# Fitting a minibinder to a Burkholderia LysR-family regulator

The starting design is an 87-residue minibinder that lays its first helix and second strand against a LysR-family helix-turn-helix regulatory protein from Burkholderia. All structures and binding effects described here are predictions, and nothing has been measured.

Target sequence: MDKLTNMQVFSLVVETRSFTRTAELLDCSTAVISRAVSNLENHLKTRLLQRTTRKMSVTEAGERFYRACKQILECLDQAETEAGSAHTHARGRLRVQCCRELGVNFITNSLIDYHALHPDVAVDLRIGNSTTDLIQEDLDVSIVVATTLPDSANIVRPVGTCAMTLVASPAFLRRHPLTRPEGLGAHALVPIRFDTMPPNVGKADHVEISGNPRFVSDDVDALKTALLSGLGVGALPRHLVRADIASGSLVEILPEHRLSDLQIHLLYPSRRYLDAKVRTFNEFIRARLDEL

Starting binder: GLEFTLKFPLDNISKEKLQEAFFSVTDAKFKEFGVKKDYELQMKTEDGELIIRIDFDEEKLPDVSEEKLKEALEEIKKEVEDILKKQ

Co-folded model of the target and the binder:
């Protein structure tokens, strides 16, 4: 009967796509779930859900109302956090997305350490590169490497850089010795971005060298495999190739020419600004990113 | 915190290139002025402009005056505009 309770129930039904599963999660009858949704639909004078023979689906109005419900419920949660103890004590579930470029082991170890410092915080880690609406994605914080960020209410905190290393296999270099940047375009598997040569104080110019490669991928593991096989040259985040350089399976080339670093940003919803788990994690991970 | 707003026209300039220039210049310039990573940003596009709101954490910047922050931001804006004119 309470409108907020009905909105919470409806939101969970949309997420599970099941009245039965929602009833199980809430430890109540499906009749209670059905009543909550019907009360909303009667109030709005529109259908939010529709059912086929074996499936329930969400109407277009239902999808729009669901997104609004998530925003409203997040605002309520933030107000309760500010009024209660959650703004001073990190607790609850922290939902983190991290881009693959930083490395699963780096972020996993960082989150283990964060949990040790804040044992009342449970951590969910998702690996992804999305910079979309964090509230709709059920995320509290996103760590991204991106040059373009979409319009949003999200707070953006620039927190550091990810150093790039230009590499090739020894086998490739025996066939194609490269001593200057001018020869890179014929062999580059991805565009290679250099800072100005020579570097200039206070200015950030970029020189991009690209070609028409025979192998193209947006997957870092595929690109590294191609480089290890001697198919060309490429710039990758240093920490992704550090072991391969140490073993000699990849070789850093043109180390005297400065590559453009990747920019690391933290994203989080503006209404989570005072939430202690978000605040403490943001400070924690910023310090860890400084160590890269 | 201490909040400022920068506005950049998008006349014949892609938002991607503008943001890229902004982040590159900002990192270098703030380091020069002693402002490290103690600020937050919000970005939106409105009426053909990229609007960047910057909020500094004053408690972590006791040695940097508001006047120096304004100077740094004006220099950042000029440098971003200069970079975009080269393209």
């Amino acid at each position: 009967m309470d409108k907020l309770t009905n909105m919470q129930v409806f939101s969970l039904v949309v997420e599970t796509r099941s009245f039965t599963r929602t009833a199980e999660l809430l430890d109540c009858s499906t009749a209670v779930i059905s009543r909550a949704v019907s009360n909303l639909e009667n109030h709005l004078k529109t259908r939010l859900l529709q059912r086929t023979t074996r499936k329930m689906s969400v109407t277009e109005a239902g999808e729009r109302f669901y997104r609004a419900c998530k925003q409203i419920l997040e605002c309520l949660d933030q107000a309760e956090t500010e009024a209660g103890s959650a703004h001073t004590h990190a607790r609850g579930r922290l939902r983190v997305q991290c881009c693959r470029e930083l490395g699963v082991n780096f972020i996993t170890n960082s989150l283990i350490d964060y949990h040790a410092l804040h044992p009342d915080v449970a951590v969910d880690l998702r690996i992804g590169n999305s910079t979309t609406d964090l509230i709709q994605e059920d995320l509290d914080v996103s760590i991204v490497v991106a040059t373009t960020l979409p319009d949003s209410a999200n707070i953006v905190r620039p927190v550091g850089t990810c150093a790039m290393t230009l590499v090739a296999s020894p086998a490739f270099l025996r066939r194609h010795p490269l001593t200057r940047p001018e020869g890179l375009g014929a062999h580059a598997l991805v565009p290679i971005r250099f800072d100005t040569m020579p570097p200039n104080v206070g200015k950030a110019d970029h020189v991009e060298i690209s070609g028409n490669p025979r192998f193209v991928s947006d997957d870092v593991d595929a690109l590294k495999t191609a480089l290890l096989s001697g198919l060309g040259v490429g710039a990758l985040p240093r920490h992704l190739v550090r072991a391969d350089i140490a073993s000699g399976s990849l070789v850093e080339i043109l180390p005297e020419h400065r590559l453009s670093d990747l920019q690391i940003h933290l994203l989080y919803p503006s209404r989570r600004y005072l939430d202690a788990k978000v605040r403490t994690f943001n400070e924690f991970i910023r310090a860890r990113l400084d160590e890269l | 915190g201490l909040e400022f707003t920068l506005k950049f026209p998008l006349d014949n300039i892609s938002k991607e290139k503008l943001q890229e220039a902004f982040f590159s210049v900002t990192d270098a310039k703030f380091k020069e002025f002693g402002v490290k990573k103690d600020y937050e940003l919000q970005m939106k596009t409105e009426d053909g402009e990229l609007i960047i709101r910057i909020d500094f954490d004053e408690e972590k910047l006791p040695d940097v005056s508001e006047e120096k922050l304004k100077e740094a931001l004006e220099e950042i804006k000029k440098e971003v505009e200069d970079i975009l004119k080269k393209q």

The binder's first helix meets the target loop around T148, L149 and D151. Its second strand runs beside a target strand, with binder L41 and target V156 joined backbone to backbone. Binder loops reach toward R286 and D290 on a target helix, while the binder's second helix lies near target K203 to D205.

Below, residues numbered up to 87 belong to the binder, and higher numbers belong to the target. Each step edits the parent, the best design so far.

## 1. E79→M

E79, on the second helix, only grazes target G202 and K203. What happens with E79→M?

The predicted effect is neutral, and the parent stays. Methionine finds no lasting partner, and elsewhere binder K37 loses its hydrogen bond to V159 and its salt bridge to D290. Position 79 probably lies too far toward the rim to matter much.

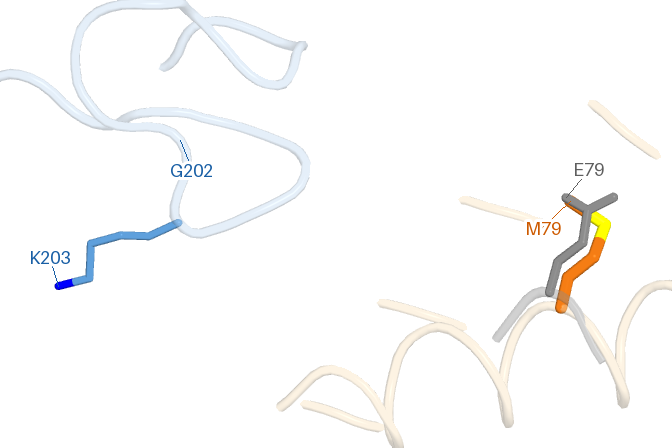
E79→M near target G202 and K203, with the old side chain gray, the new one orange and target residues blue. Here and below, any dashes link polar atoms that lie close in one sampled model; only those that persist from model to model count as bonds in the text.

## 2. E40→I, T45→S, K86→E

On the second strand, E40 rests on target I155 and hydrogen-bonds to Y268, while T45 hydrogen-bonds to D151. On the second helix, K86 pairs with D205 but sits near the like-charged K203. How do E40→I, T45→S and K86→E fare?

Predicted binding is about unchanged, so none is kept. I40 lies against I155 and R157, S45 preserves the bonds to D151, and E86 pairs with K203. Each position keeps or trades an interaction, which may explain the even result.

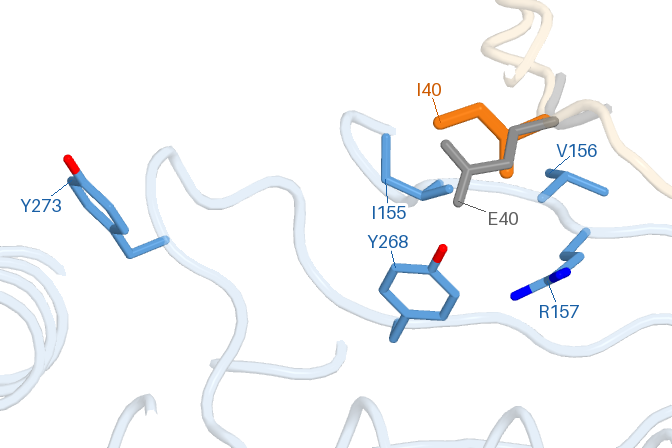
E40→I with target I155, V156, R157, Y268 and Y273.

## 3. K44→R, T45→I, K60→E

K44 brushes target D151, and T45 hydrogen-bonds to it. Loop residue K60 pairs with E283, close to the positive R157 and R286. What follows from K44→R, T45→I and K60→E?

The predicted effect is negative, and the edits are dropped. R44 remains peripheral, E60 pairs with R286, and binder K37 loses its bond to V159. I45 touches D151 without hydrogen-bonding. Since serine preserves those bonds, the missing hydroxyl is a plausible cause, though it is not tested alone.

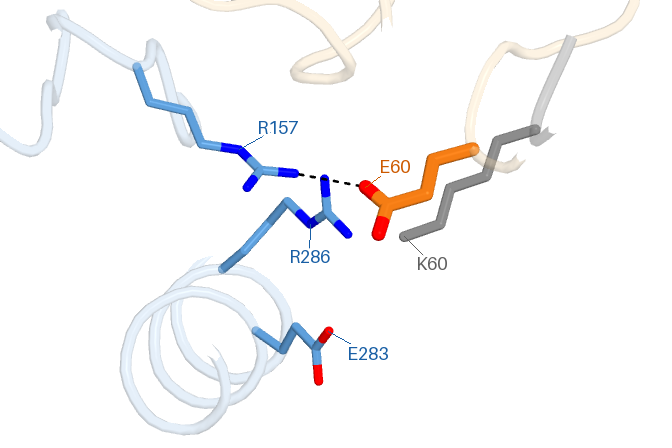
K60→E among target R157, E283 and R286.

## 4. E16→M, F23→G, E40→D

On the first helix, E16 leans on target T148, and F23 on L149 and H265. E40 reaches I155 and Y268. Where do E16→M, F23→G and E40→D lead?

Here the predicted effect is strongly negative, and the parent stands. The variant cannot be placed reliably, so its contacts are unknown. Glycine removes an aromatic ring and tends to loosen helices, while aspartate may be too short to reach Y268. Either could contribute.

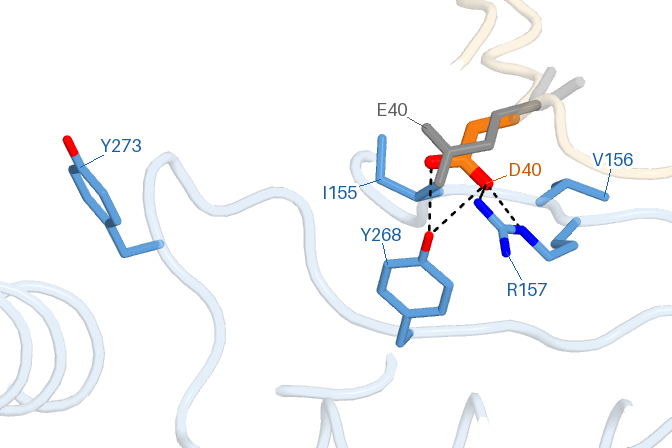
E40→D beside target I155, R157 and Y268.

## 5. F23→W, M43→I, I52→F

F23 sits against target L149 and H265, M43 skims D151 and S152, and I52, on the third strand, has no regular target partner. What comes of F23→W, M43→I and I52→F?

The predicted effect is positive, and all three enter the parent. W23 lies against P158 and H265 and hydrogen-bonds to the T147 backbone. I43 meets L149, F52 stays off the interface, and binder E20 loses its salt bridge to R193. Tryptophan offers a broad ring with a hydrogen-bond donor, and isoleucine suits a leucine neighbor. Both may help, but their shares cannot be separated.

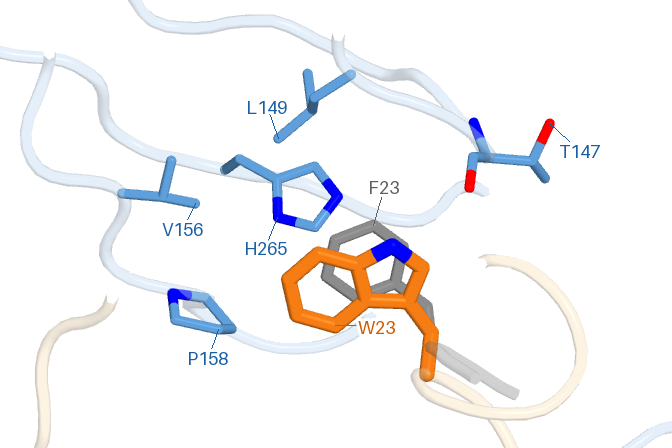
F23→W with target T147, L149, V156, P158 and H265.

## 6. K15→I, L41→E, Q42→S

K15, on the first helix, forms a salt bridge with target D151. L41 pairs with and rests on V156, while Q42 touches I155 and bonds to the A153 backbone. What do K15→I, L41→E and Q42→S do?

Their predicted effect is strongly negative, and they are discarded. No dependable pose emerges. Likely liabilities include losing the charge that faces D151, putting a carboxylate against nonpolar V156, and shortening the reach toward A153.

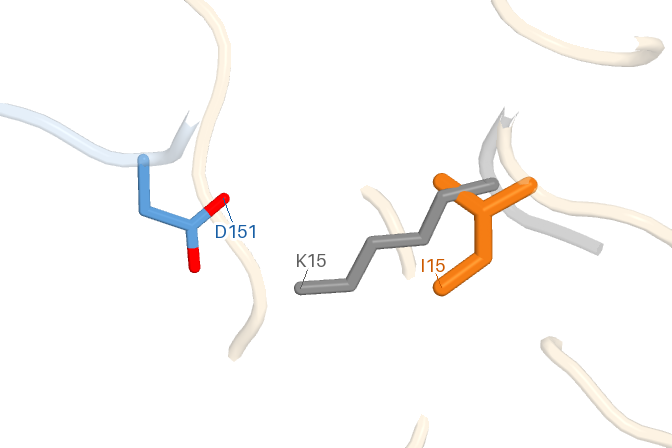
K15→I, overlaid on the parent's pose, beside target D151.

## 7. K44→D, L50→F

K44 and the third strand's L50 both lightly touch target D151. How does the design respond to K44→D and L50→F?

The pair has a negative predicted effect and is not kept. F50 still only skims D151, and binder L41 gains contact with P158. D44 now puts a negative charge beside D151, so repulsion is a reasonable explanation, although the bulkier F50 could also matter.

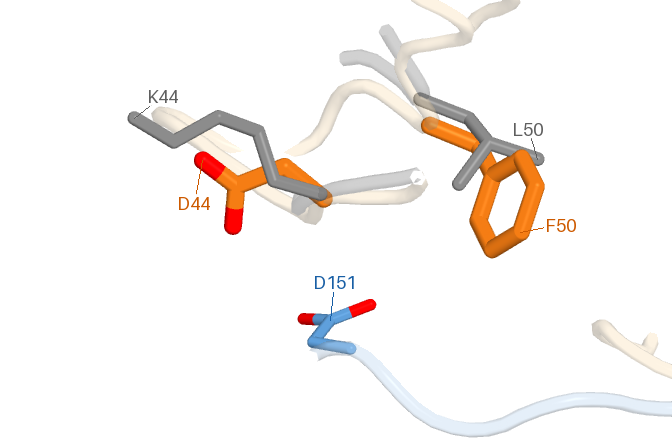
K44→D and L50→F near target D151.

## 8. E20→L, E40→R

E20, on the first helix, grazes target T147 and T148. E40 lies along I155 and R157 and bonds to Y268. What about E20→L and E40→R?

The predicted effect is negative by a wide margin, leaving the parent in place. There is no trustworthy pose to inspect. Arginine at 40 would bring a long, positive side chain beside R157, which may be harder to accommodate than the uncharged isoleucine of step 2. A cost from L20 cannot be excluded.

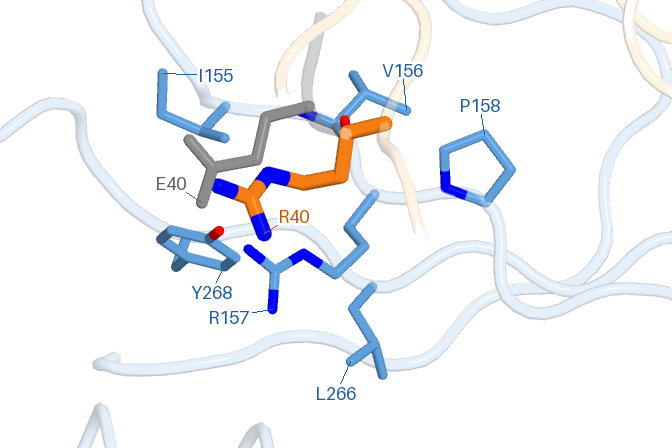
E40→R, overlaid on the parent's pose, with target I155, R157 and Y268 among its neighbors.

## 9. K15→W, D38→E, I43→L

K15 pairs with target D151, loop residue D38 pairs with R286, and I43 rests on L149. What results from K15→W, D38→E and I43→L?

A large negative predicted effect rules out this set, and the binder's placement becomes uncertain. Trading lysine's charge for a bulky ring is the most drastic change and a natural suspect. Still, the two conservative edits alter reach and branching, and could disturb the fit.

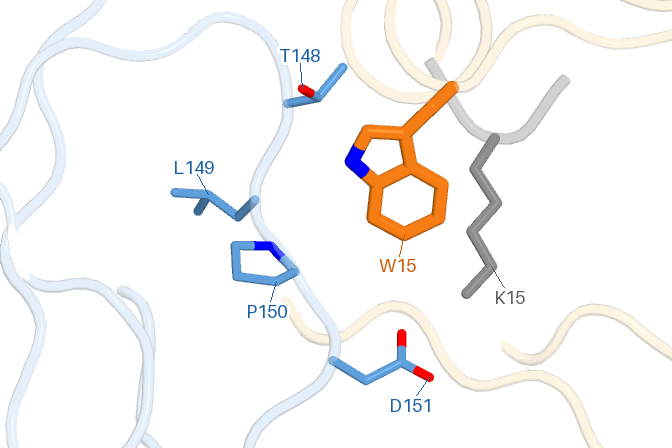
K15→W, overlaid on the parent's pose, by target T148, L149, P150 and D151.

## 10. E16→W, S24→A

On the first helix, E16 contacts target T148, and S24 hydrogen-bonds to the G202 backbone. How do E16→W and S24→A compare?

The predicted effect is negative, so neither carries forward. W16 still rests on T148, while A24 only brushes G202. Losing serine's hydrogen bond may be the cost, or tryptophan may add bulk without finding a new partner.

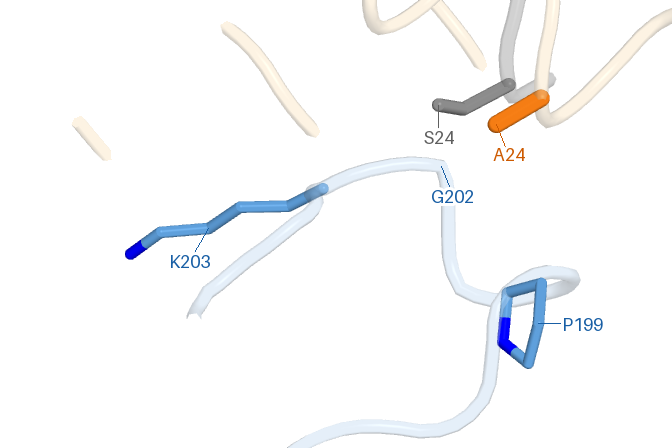
S24→A near target P199, G202 and K203.

## 11. K15→R

K15 meets the target through its salt bridge with D151. What does K15→R change?

This edit has a positive predicted effect and joins the parent. R15 keeps the salt bridge, lies against T148 and P150, and hydrogen-bonds to the L149 backbone. Binder I43 also gains a backbone bond with S152. Because the edit comes alone, it earns the credit. Arginine's longer reach and flat, donor-rich tip probably let it engage more of the loop with the same charge.

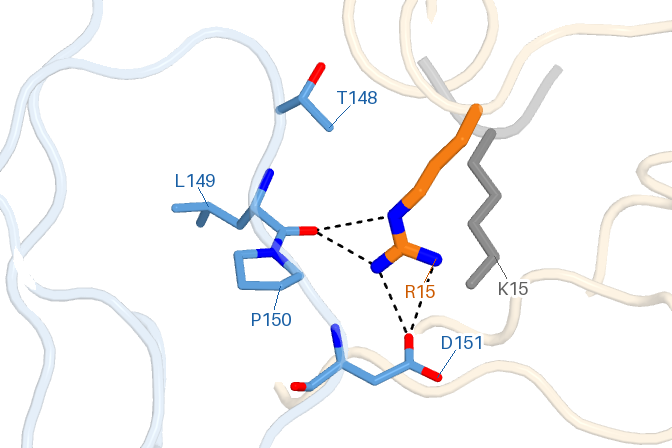
K15→R with target T148, L149, P150 and D151.

## 12. A28→R

A28, farther along the first helix, has no consistent contact with the target. Does A28→R make a difference?

The predicted effect is neutral, and alanine stays. R28 only skims P199, N200 and G202, and the backbone bond between binder I43 and target S152 disappears. Reaching the surface without a definite partner seems to add little.

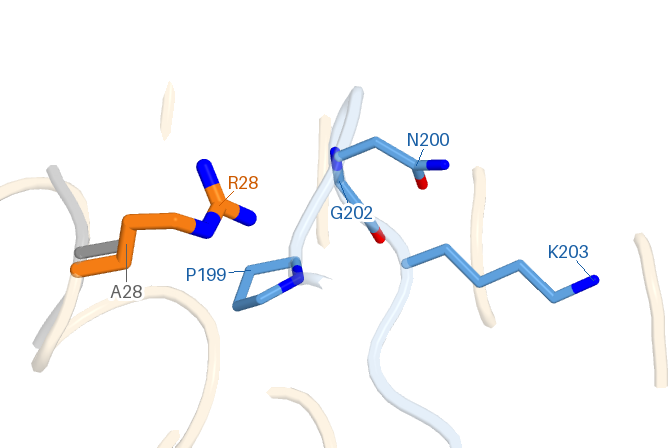
A28→R near target P199, N200, G202 and K203.

## 13. E16→Q, Q19→V, L41→I

E16 now grazes target T147 and T148. Q19 rests on T148 and bonds to the L149 backbone, while L41 contacts V156 and P158. How do E16→Q, Q19→V and L41→I turn out?

Together they have a strongly negative predicted effect and are set aside. Q16 remains marginal, and V19 loses hold of the loop. I41 keeps the backbone bond to V156 but loses the packing. Binder W23 gains contact with L149 and V156, while I43 loses its bond to S152. Valine probably lacks the reach and polarity needed at 19, and isoleucine may branch too near the backbone at 41, but neither is isolated.

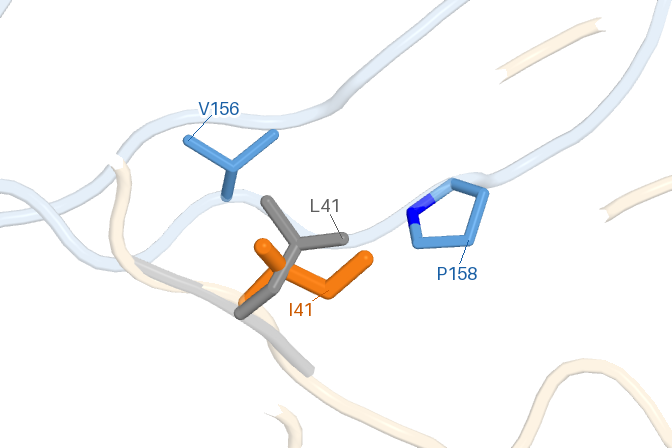
L41→I beside target V156 and P158.

## 14. K37→I, I54→L

Loop residue K37 touches target V159 and bonds through its backbone to R286. I54, on the third strand, makes no lasting target contact. What do K37→I and I54→L bring?

The predicted effect is positive, and both pass into the parent. Neither new residue holds the target. Binder K36 gains a salt bridge to D290 and K60 is no longer close to R286, though I43 loses its bond to S152. The loop or core may settle more favorably, but the edited residues' contacts do not explain the gain.

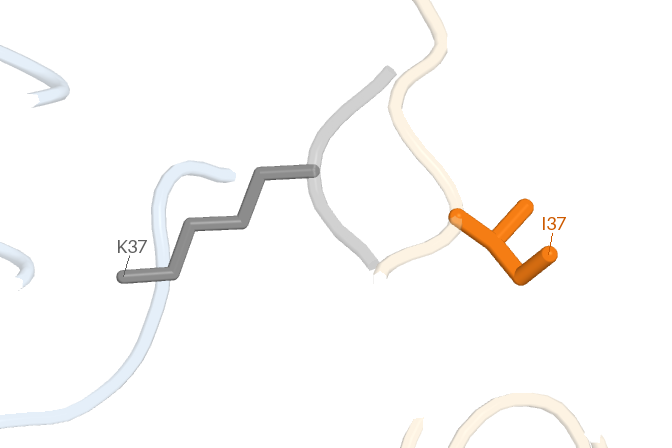
K37→I, with the earlier binder overlaid on the variant's pose.

## 15. D27→Q, K60→H

D27, on the first helix, brushes target Q263, and K60 sits near the like-charged R157. What happens with D27→Q and K60→H?

Predicted binding holds about level, and the parent is retained. Q27 hydrogen-bonds to Q263, while H60 has no steady partner. The new bond may do little more than replace one with water.

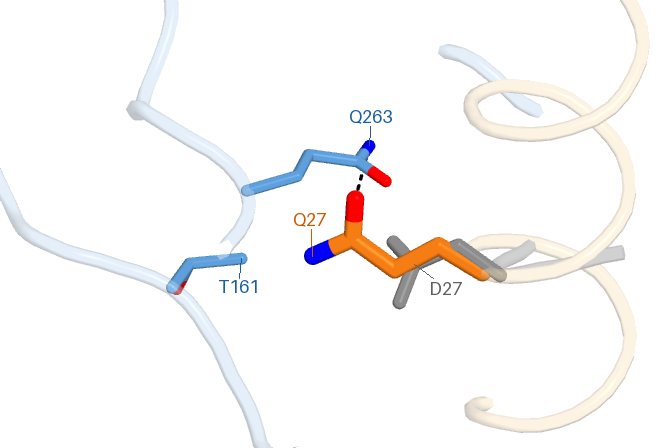
D27→Q with target T161 and Q263.

## 16. E16→H, K36→E

E16 lightly touches target T148. Loop residue K36 pairs with D290 but lies near R286. Where do E16→H and K36→E leave the design?

The predicted effect is neutral, and neither is adopted. H16 bonds to T148, binder D38 gains packing against R286, and I43 regains its bond to S152. E36 pairs with R286 but now faces the like charge of D290. Either charge at 36 meets both attraction and repulsion, which may explain the tie.

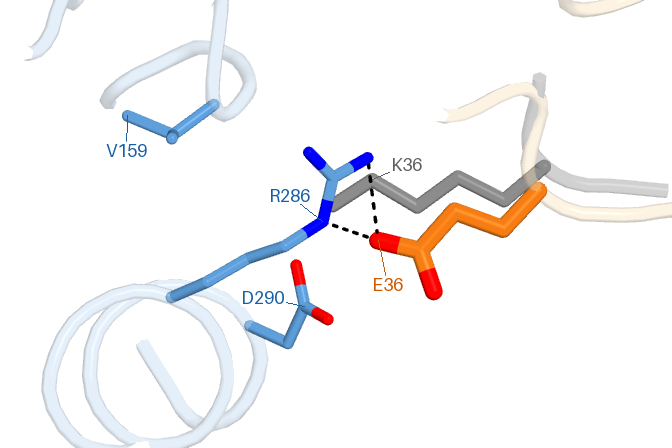
K36→E among target V159, R286 and D290.

## The resulting design

The best design comes from step 14 and is predicted to bind far better than the start, with a confidently modelled interface. It carries K15→R, F23→W, K37→I, M43→I, I52→F and I54→L.

Final binder: GLEFTLKFPLDNISREKLQEAFWSVTDAKFKEFGVKIDYELQIKTEDGELIFRLDFDEEKLPDVSEEKLKEALEEIKKEVEDILKKQ

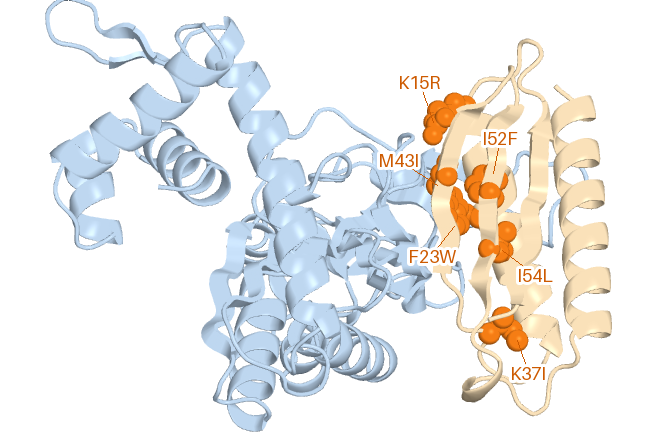
The whole final complex, with the target pale blue, the binder pale orange and side chains that differ from the start as orange spheres.

## What this target wants

At the target loop from T147 to D151, the predictions favor side chains that combine packing with hydrogen bonds to the backbone. Arginine at binder position 15, which also pairs with D151, has the clearest support. Glutamine at 19 and tryptophan at 23 fit the same pattern, though their evidence comes from grouped edits. So does the case for isoleucine at 43 against L149 and a small hydroxyl side chain at 45 beside D151.

Along the target strand, the favored designs keep leucine at 41 against V156, glutamine at 42 by A153, and tyrosine at 39 on P158. Glutamate at 40 reaches Y268, although isoleucine appears tolerable. Binder D38 and K36 supply salt bridges at the charged edge, where swapping partners seems to gain little.

The predictions argue against sets of edits that remove the positive charge at 15, shorten 19 or 23, put aspartate or arginine at 40, or replace leucine at 41. Near target D151, they likewise caution against an acid at 44 or a purely nonpolar side chain at 45.